# Editing a minibinder against a bacterial DUF2203 family protein

The target, a bacterial DUF2203 family protein: MPRRHFTPKQANRTLPLVRRIAADILAAGDELRSLGETPPAESVQALRQRIRDLMDELESIGCSWRDWDFETGLVDFPARIDGRPVLLCWRSDEETITWYHTPEGGYAARRPIPADLL

The starting minibinder: NNKSAKEVLIIIIIIVLQIIQQLAERLKNSSSGGDREERERLEHEMPEALRHLEALLRALERLEERDQ

The predicted pose of the binder on its target:
Amino acid sequence: MPRRHFTPKQANRTLPLVRRIAADILAAGDELRSLGETPPAESVQALRQRIRDLMDELESIGCSWRDWDFETGLVDFPARIDGRPVLLCWRSDEETITWYHTPEGGYAARRPIPADLL
Amino acid sequence: NNKSAKEVLIIIIIIVLQIIQQLAERLKNSSSGGDREERERLEHEMPEALRHLEALLRALERLEERDQ
Repeated sequence: MPRRHFTPKQANRTLPLVRRIAADILAAGDELRSLGETPPAESVQALRQRIRDLMDELESIGCSWRDWDFETGLVDFPARIDGRPVLLCWRSDEETITWYHTPEGGYAARRPIPADLL
Repeated sequence: NNKSAKEVLIIIIIIVLQIIQQLAERLKNSSSGGDREERERLEHEMPEALRHLEALLRALERLEERDQ
């Protein structure tokens, strides 16, 4: 099944929903890090399931969670710029989506989205 | 403490393994589909997920060494 592509404007219109899901994932990450020495197995399983469900929710919207430490929140949105497939890149401490990168270059090579596309 | 950090790390490793499982199934399904762009994206995502897993396993190994 083909994956949804976003324009930068569409991704930014979707961002309020994505931000809420990301906040829930990060809260679950905080809860994970505050587990005691011998947490109940049921509590651990529930927390894992919650994180999986939230990540699946992002996928159903068409974007992907990319922070597997669950500390910062990094979400990629499939897009095209100048006819080339790219990923719009949002970090949860950023007010809007203004960066992109190629799949090959990753987060470290992200570049500003041209202003006329925002 | 090391014991809590190790437990958290193991939980994260399990989650990443589940992500890798899902990517592998999507790659298998995309080979019979026709979505070349989806397949190419997944072919880039799988090595990234595997590198994250390797980093997590090395972190766990360091914690295990401190327990000895």

All structures and outcomes here are computed predictions rather than measurements, and real binding may differ.

## Mutant 1

Q: What do S4G, D35G and E38F do to the starting binder?

A: They are predicted to diminish binding. The original residues only graze the target: S4, in the first helix, at L35 and G36, loop residue D35 at M1 to R3, and E38, in the second helix, at R3. The mutant cannot be placed reliably. Glycines may loosen the backbone, but no single edit can be blamed.

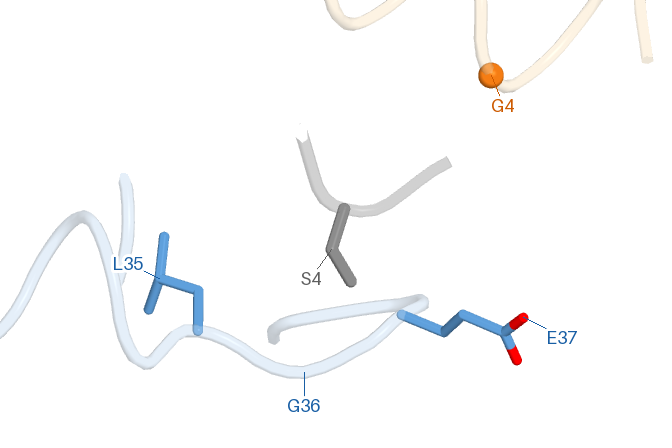
S4G, overlaid on the earlier pose, with the old side chain gray, the new residue orange and target L35, G36 and E37 blue. Throughout, dashed lines are the polar contacts of just the one model drawn; the text goes by what most predictions agree on, which may be fewer bonds.

## Mutant 2

Q: How about I19F, E37S and E45D?

A: They are predicted to be harmless, but are not kept. Binder F19 rests against target M55 and W68, as isoleucine does. S37 gives up a hydrogen bond to target H5 and a salt bridge to R80, while D45 gains a bridge to target R66. Gain and loss may cancel.

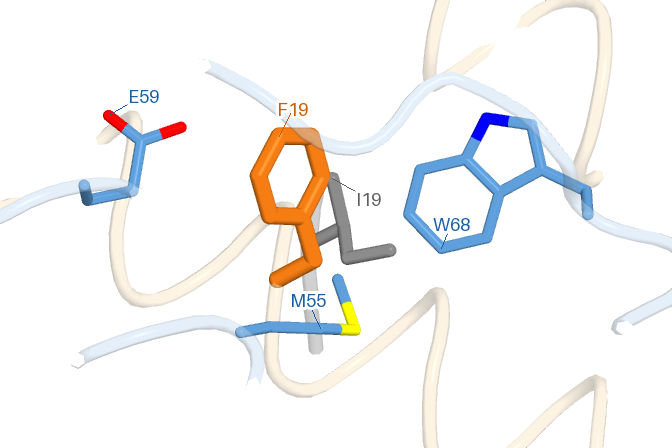
I19F beside target M55, E59 and W68.

## Mutant 3

Q: What follows from E7H, I14E and I15F in the first helix?

A: The mutant ties by the score, so the starting design remains the incumbent. Binder H7 settles against target P39, and E14 pairs its charge with target R48. Perhaps offsetting this, F15 keeps target I51 and F70 but leaves R48, and binder R26 loses its salt bridge to target E59.

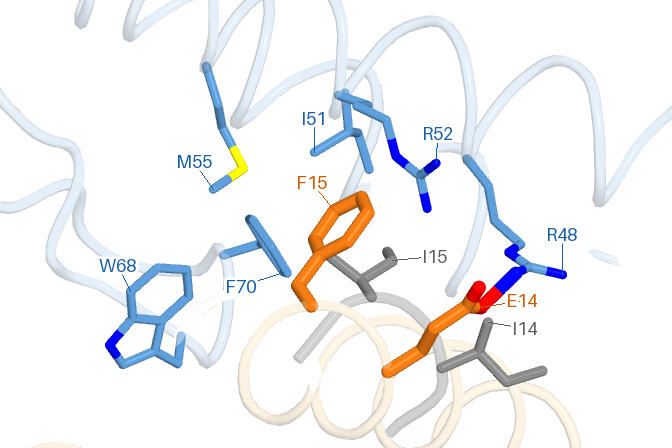
I15F and I14E among target R48, I51 and F70.

## Mutant 4

Q: What happens with I15V, R41E and A49K?

A: They are predicted to be harmful. In the incumbent, I15 lies against target R48, I51 and F70, R41 against the like-charged R3, and A49 against W68. The mutant has no dependable pose. Shrinking a hydrophobic side chain and putting a long lysine beside tryptophan may outweigh any relief of repulsion.

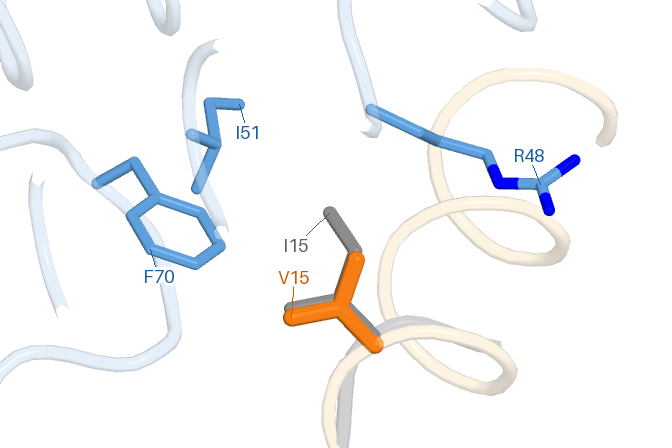
I15V, overlaid on the earlier pose, with target R48, I51 and F70.

## Mutant 5

Q: How do V8E, I11F and H44N fare?

A: The mutant is inferior by the score, and its placement is uncertain. Binder V8 and I11 normally flank target L32, while H44 leans on target P103 and E104. Added charge and bulk may suit the surface around that leucine poorly.

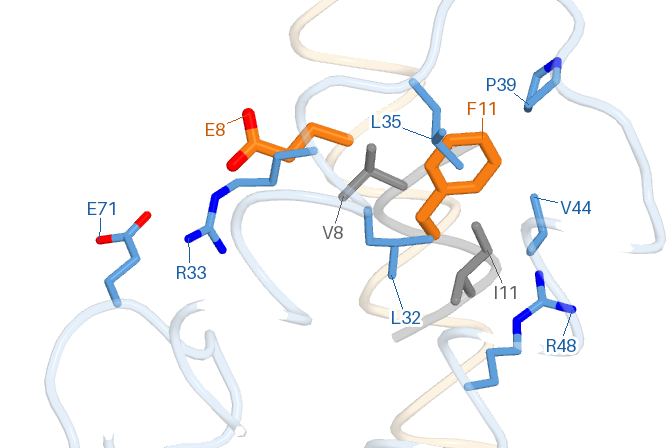
I11F and V8E near target L32, R33, V44 and R48.

## Mutant 6

Q: What does Q18D do alone?

A: It is predicted to boost binding greatly, and the mutant becomes the incumbent. This first-helix glutamine only brushes target R48, whereas the negatively charged aspartate forms a salt bridge with it, the likely source of the gain. Elsewhere, binder H52 gains a hydrogen bond to target D69, and binder I11 parts from R48.

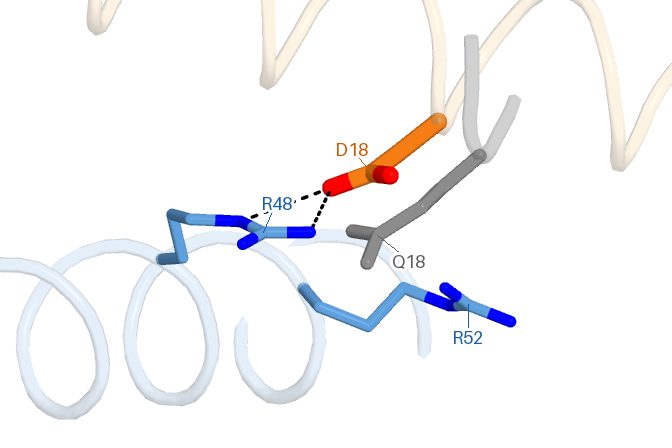
Q18D with target R48 and R52.

## Mutant 7

Q: With D18 in place, what do D35S, E38L and H52N bring?

A: They are predicted to diminish binding sharply. The binder loses D35's contact with target P2 and E38's salt bridge to target R3. N52 still meets target W68 but drops the hydrogen bond to D69. A new bridge from binder D18 to target R52 apparently cannot compensate.

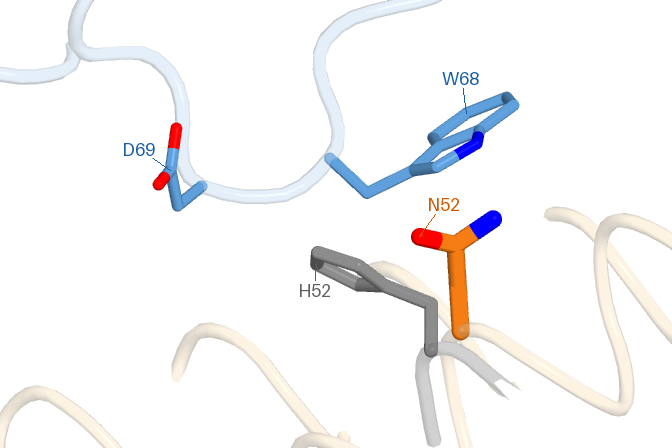
H52N beside target W68 and D69.

## Mutant 8

Q: What about H44Y in the second helix?

A: It is predicted to be harmful. Histidine and the larger tyrosine both lie against target P103 and E104, so the contacts do not explain the decline.

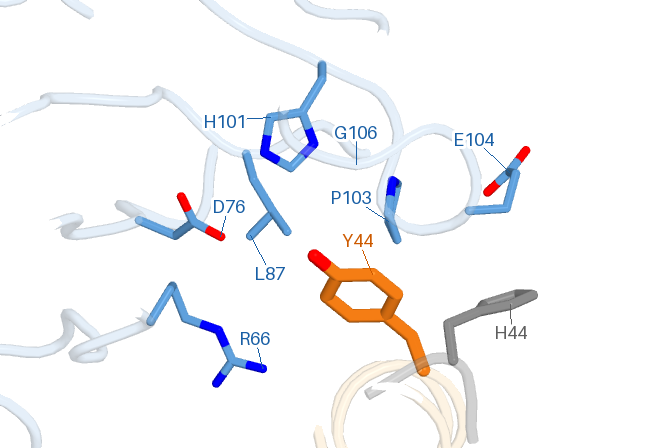
H44Y among target residues including P103 and E104.

## Mutant 9

Q: And I12Q in the first helix?

A: The mutant is far inferior by the score. Binder I12 makes a hydrophobic contact with target L32, and with glutamine no trustworthy pose emerges. In this sequence background, at least, a polar amide seems a poor substitute.

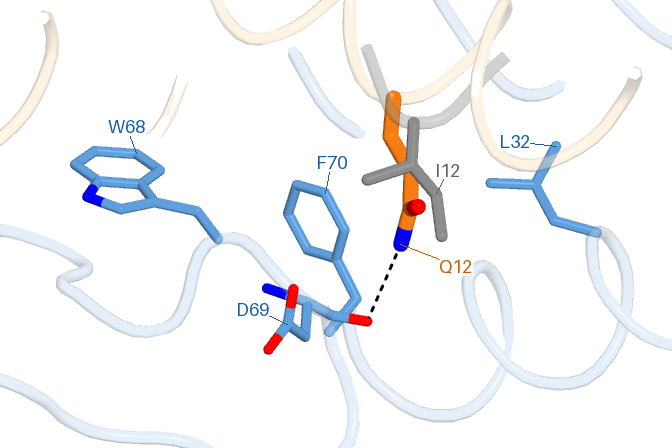
I12Q with target L32, W68, D69 and F70.

## Mutant 10

Q: What comes of V16T, Q22D and E38T?

A: They are predicted to be very harmful. Binder D22 draws closer to target R52, but T16 loses a faint contact with target W68, and T38 forfeits the salt bridge to target R3. As in mutant 7, removing that glutamate accompanies a large drop, though neither mutant isolates it.

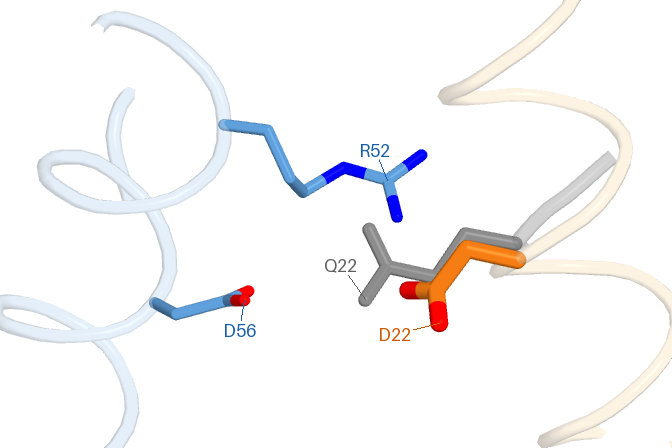
Q22D near target R52 and D56.

## Mutant 11

Q: Where do V8R, D18E and E45N lead?

A: They are predicted to diminish binding greatly, leaving no reliable pose. Arginine replaces a valine beside target L32 and R33, where it might repel R33. D18E lengthens the acid paired with target R48, and E45N neutralizes the one paired with target R66. Any of these could contribute.

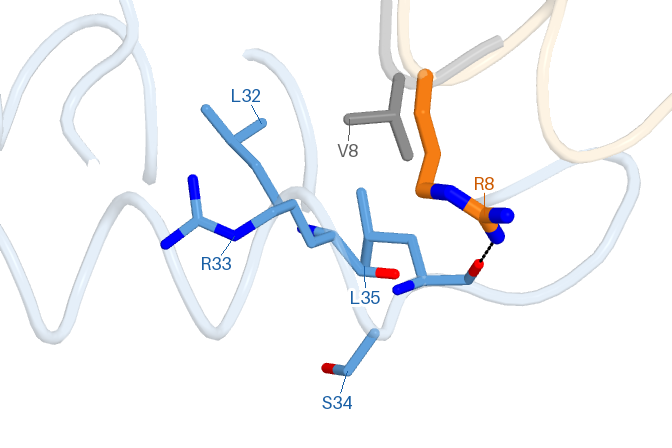
V8R beside target L32, R33, S34 and L35.

## Mutant 12

Q: What is the effect of E45H by itself?

A: The mutant is far inferior by the score. Histidine stays against target R66, but a hydrogen bond replaces the salt bridge, and binder I12 slips off target L32. This suggests that the second-helix position needs a negative charge, beyond mere contact.

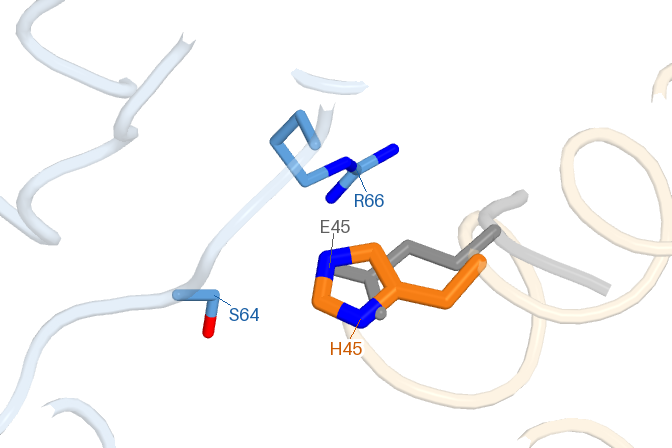
E45H with target S64 and R66.

## Mutant 13

Q: How does the binder respond to E7L, R26M and H44F?

A: The set is predicted to be harmful. Binder L7 gains packing against target P39, but M26 abandons the bridge to target E59, and F44 keeps target E104 while losing P103. The binder's E38 bridge and H52 hydrogen bond also vanish, so lost polar pairings may dominate.

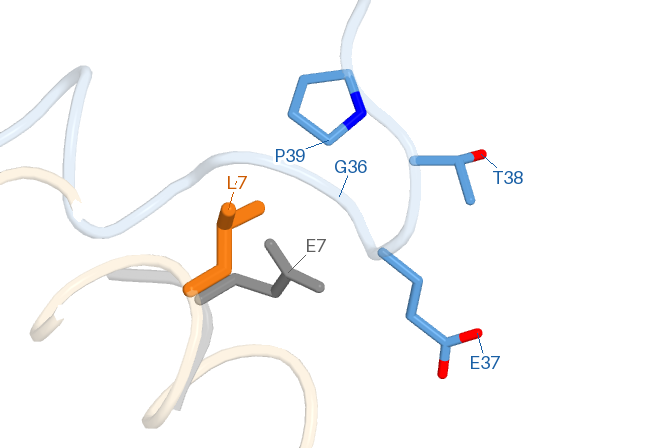
E7L along target G36, E37, T38 and P39.

## Mutant 14

Q: What if E7T, I12Q and H44Y come together?

A: They are predicted to be helpful, and all three enter the incumbent. Where binder E7 only skims a target loop, T7 nestles against that loop's E37 and P39 and hydrogen-bonds to the E37 backbone. Binder Q12 keeps target L32, Y44 keeps P103 and E104, and binder Q22 now reaches target R52.

Recall that I12Q and H44Y each hurt alone. Threonine's short, hydroxyl-bearing side chain may anchor the helix enough to accommodate them, but E7T is never tested alone, so the credit belongs to the combination.

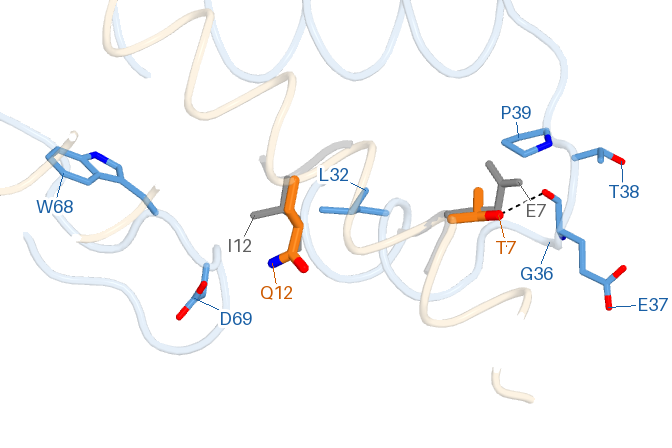
E7T and I12Q with target L32, E37 and P39.

## Mutant 15

Q: What do I14E, E37H and A49G change?

A: They are predicted to diminish binding. Binder E14 adds a salt bridge to target R48. However, binder H37 merely rests on target H5 and P85, losing the hydrogen bond to H5 and the bridge to R80, and G49 scarcely reaches target W68. New first-helix contacts with W68 seem insufficient to make up the difference.

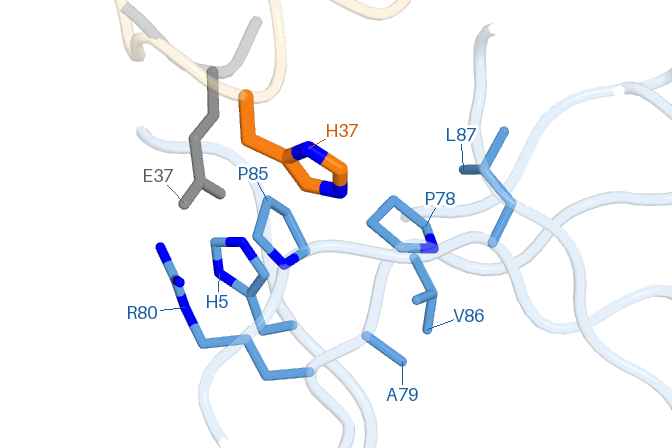
Binder edit E37H among target H5, R80 and P85.

## Mutant 16

Q: Does S4E make a difference?

A: It is predicted to be harmless, and the incumbent stands. The longer glutamate lies against target G36 and E37, which serine only grazes, but forms no salt bridge. More contact need not mean a better design.

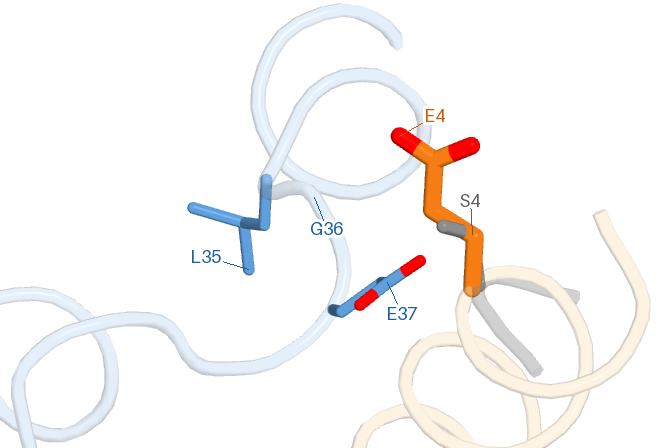
S4E beside target L35, G36 and E37.

## Mutant 17

Q: What about D35E in the binder's loop?

A: The mutant is level by the score and is not kept. Glutamate reaches target R3 more fully, while binder R41 loses touch with target P78. Either acid appears acceptable here.

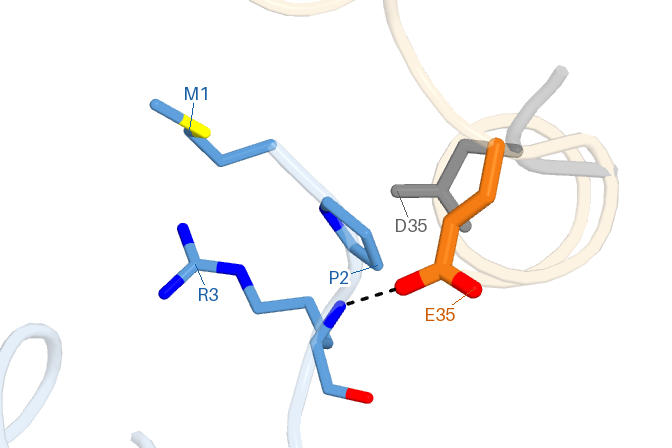
D35E near target M1, P2 and R3.

## Mutant 18

Q: What results from I11V, Q22D and E40K?

A: The mutant is superior by the score and replaces the incumbent. The smaller V11 retains target L32 and V44 and adds L35, perhaps fitting this hydrophobic patch better. Binder D22 lets go of target R52, and position 40 has no lasting target contact before or after. Binder R41 gains target L87, while I15 leaves target R48. No edit can be credited separately.

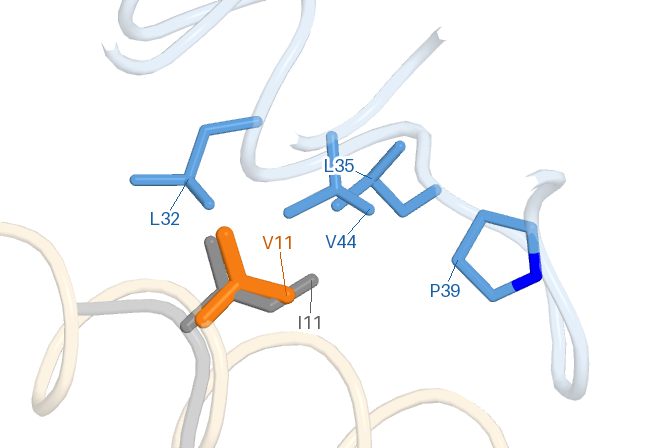
I11V among target L32, L35, P39 and V44.

## What this target wants

The best design overall is mutant 18, far superior to the start by the score. It carries E7T, I11V, I12Q, Q18D, Q22D, E40K and H44Y.

Its sequence: NNKSAKTVLIVQIIIVLDIIQDLAERLKNSSSGGDREERKRLEYEMPEALRHLEALLRALERLEERDQ

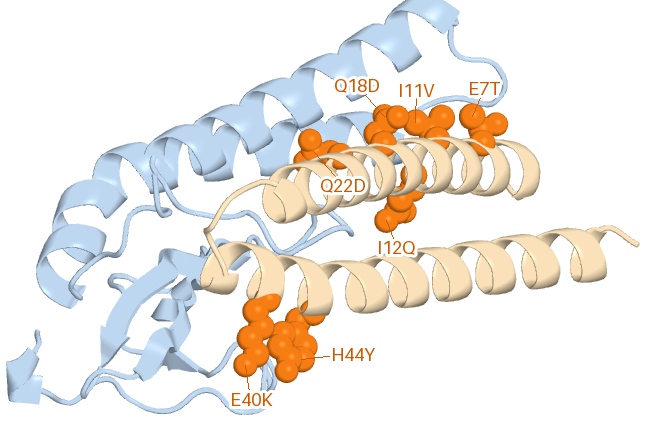
The final complex, with the target pale blue, the binder pale orange and side chains that differ from the start as orange spheres.

The predictions favor acids facing the target's arginines. The clearest cases, each backed by a single edit, are binder D18 against R48 and E45 against R66. Combined edits also suggest keeping binder E37 for target R80 and H5, E38 for R3, and the oppositely arranged pair of binder R26 and target E59.

They also favor a largely hydrophobic first-helix face: binder V8 and V11 around target L32, I15 against I51 and F70, and I19 against M55 and W68. On the second helix, small A49 and aromatic H52 meet target W68, with H52 also hydrogen-bonding to D69. Small, polar T7 holds the target's loop, and Q12 and Y44 are favored only in its company.

The predictions argue against neutralizing the paired acids and, less certainly, against charge at binder positions 8 and 49 or glycine in the helices. They also warn against assuming that edits add up, since one that hurts alone can belong to a better combination.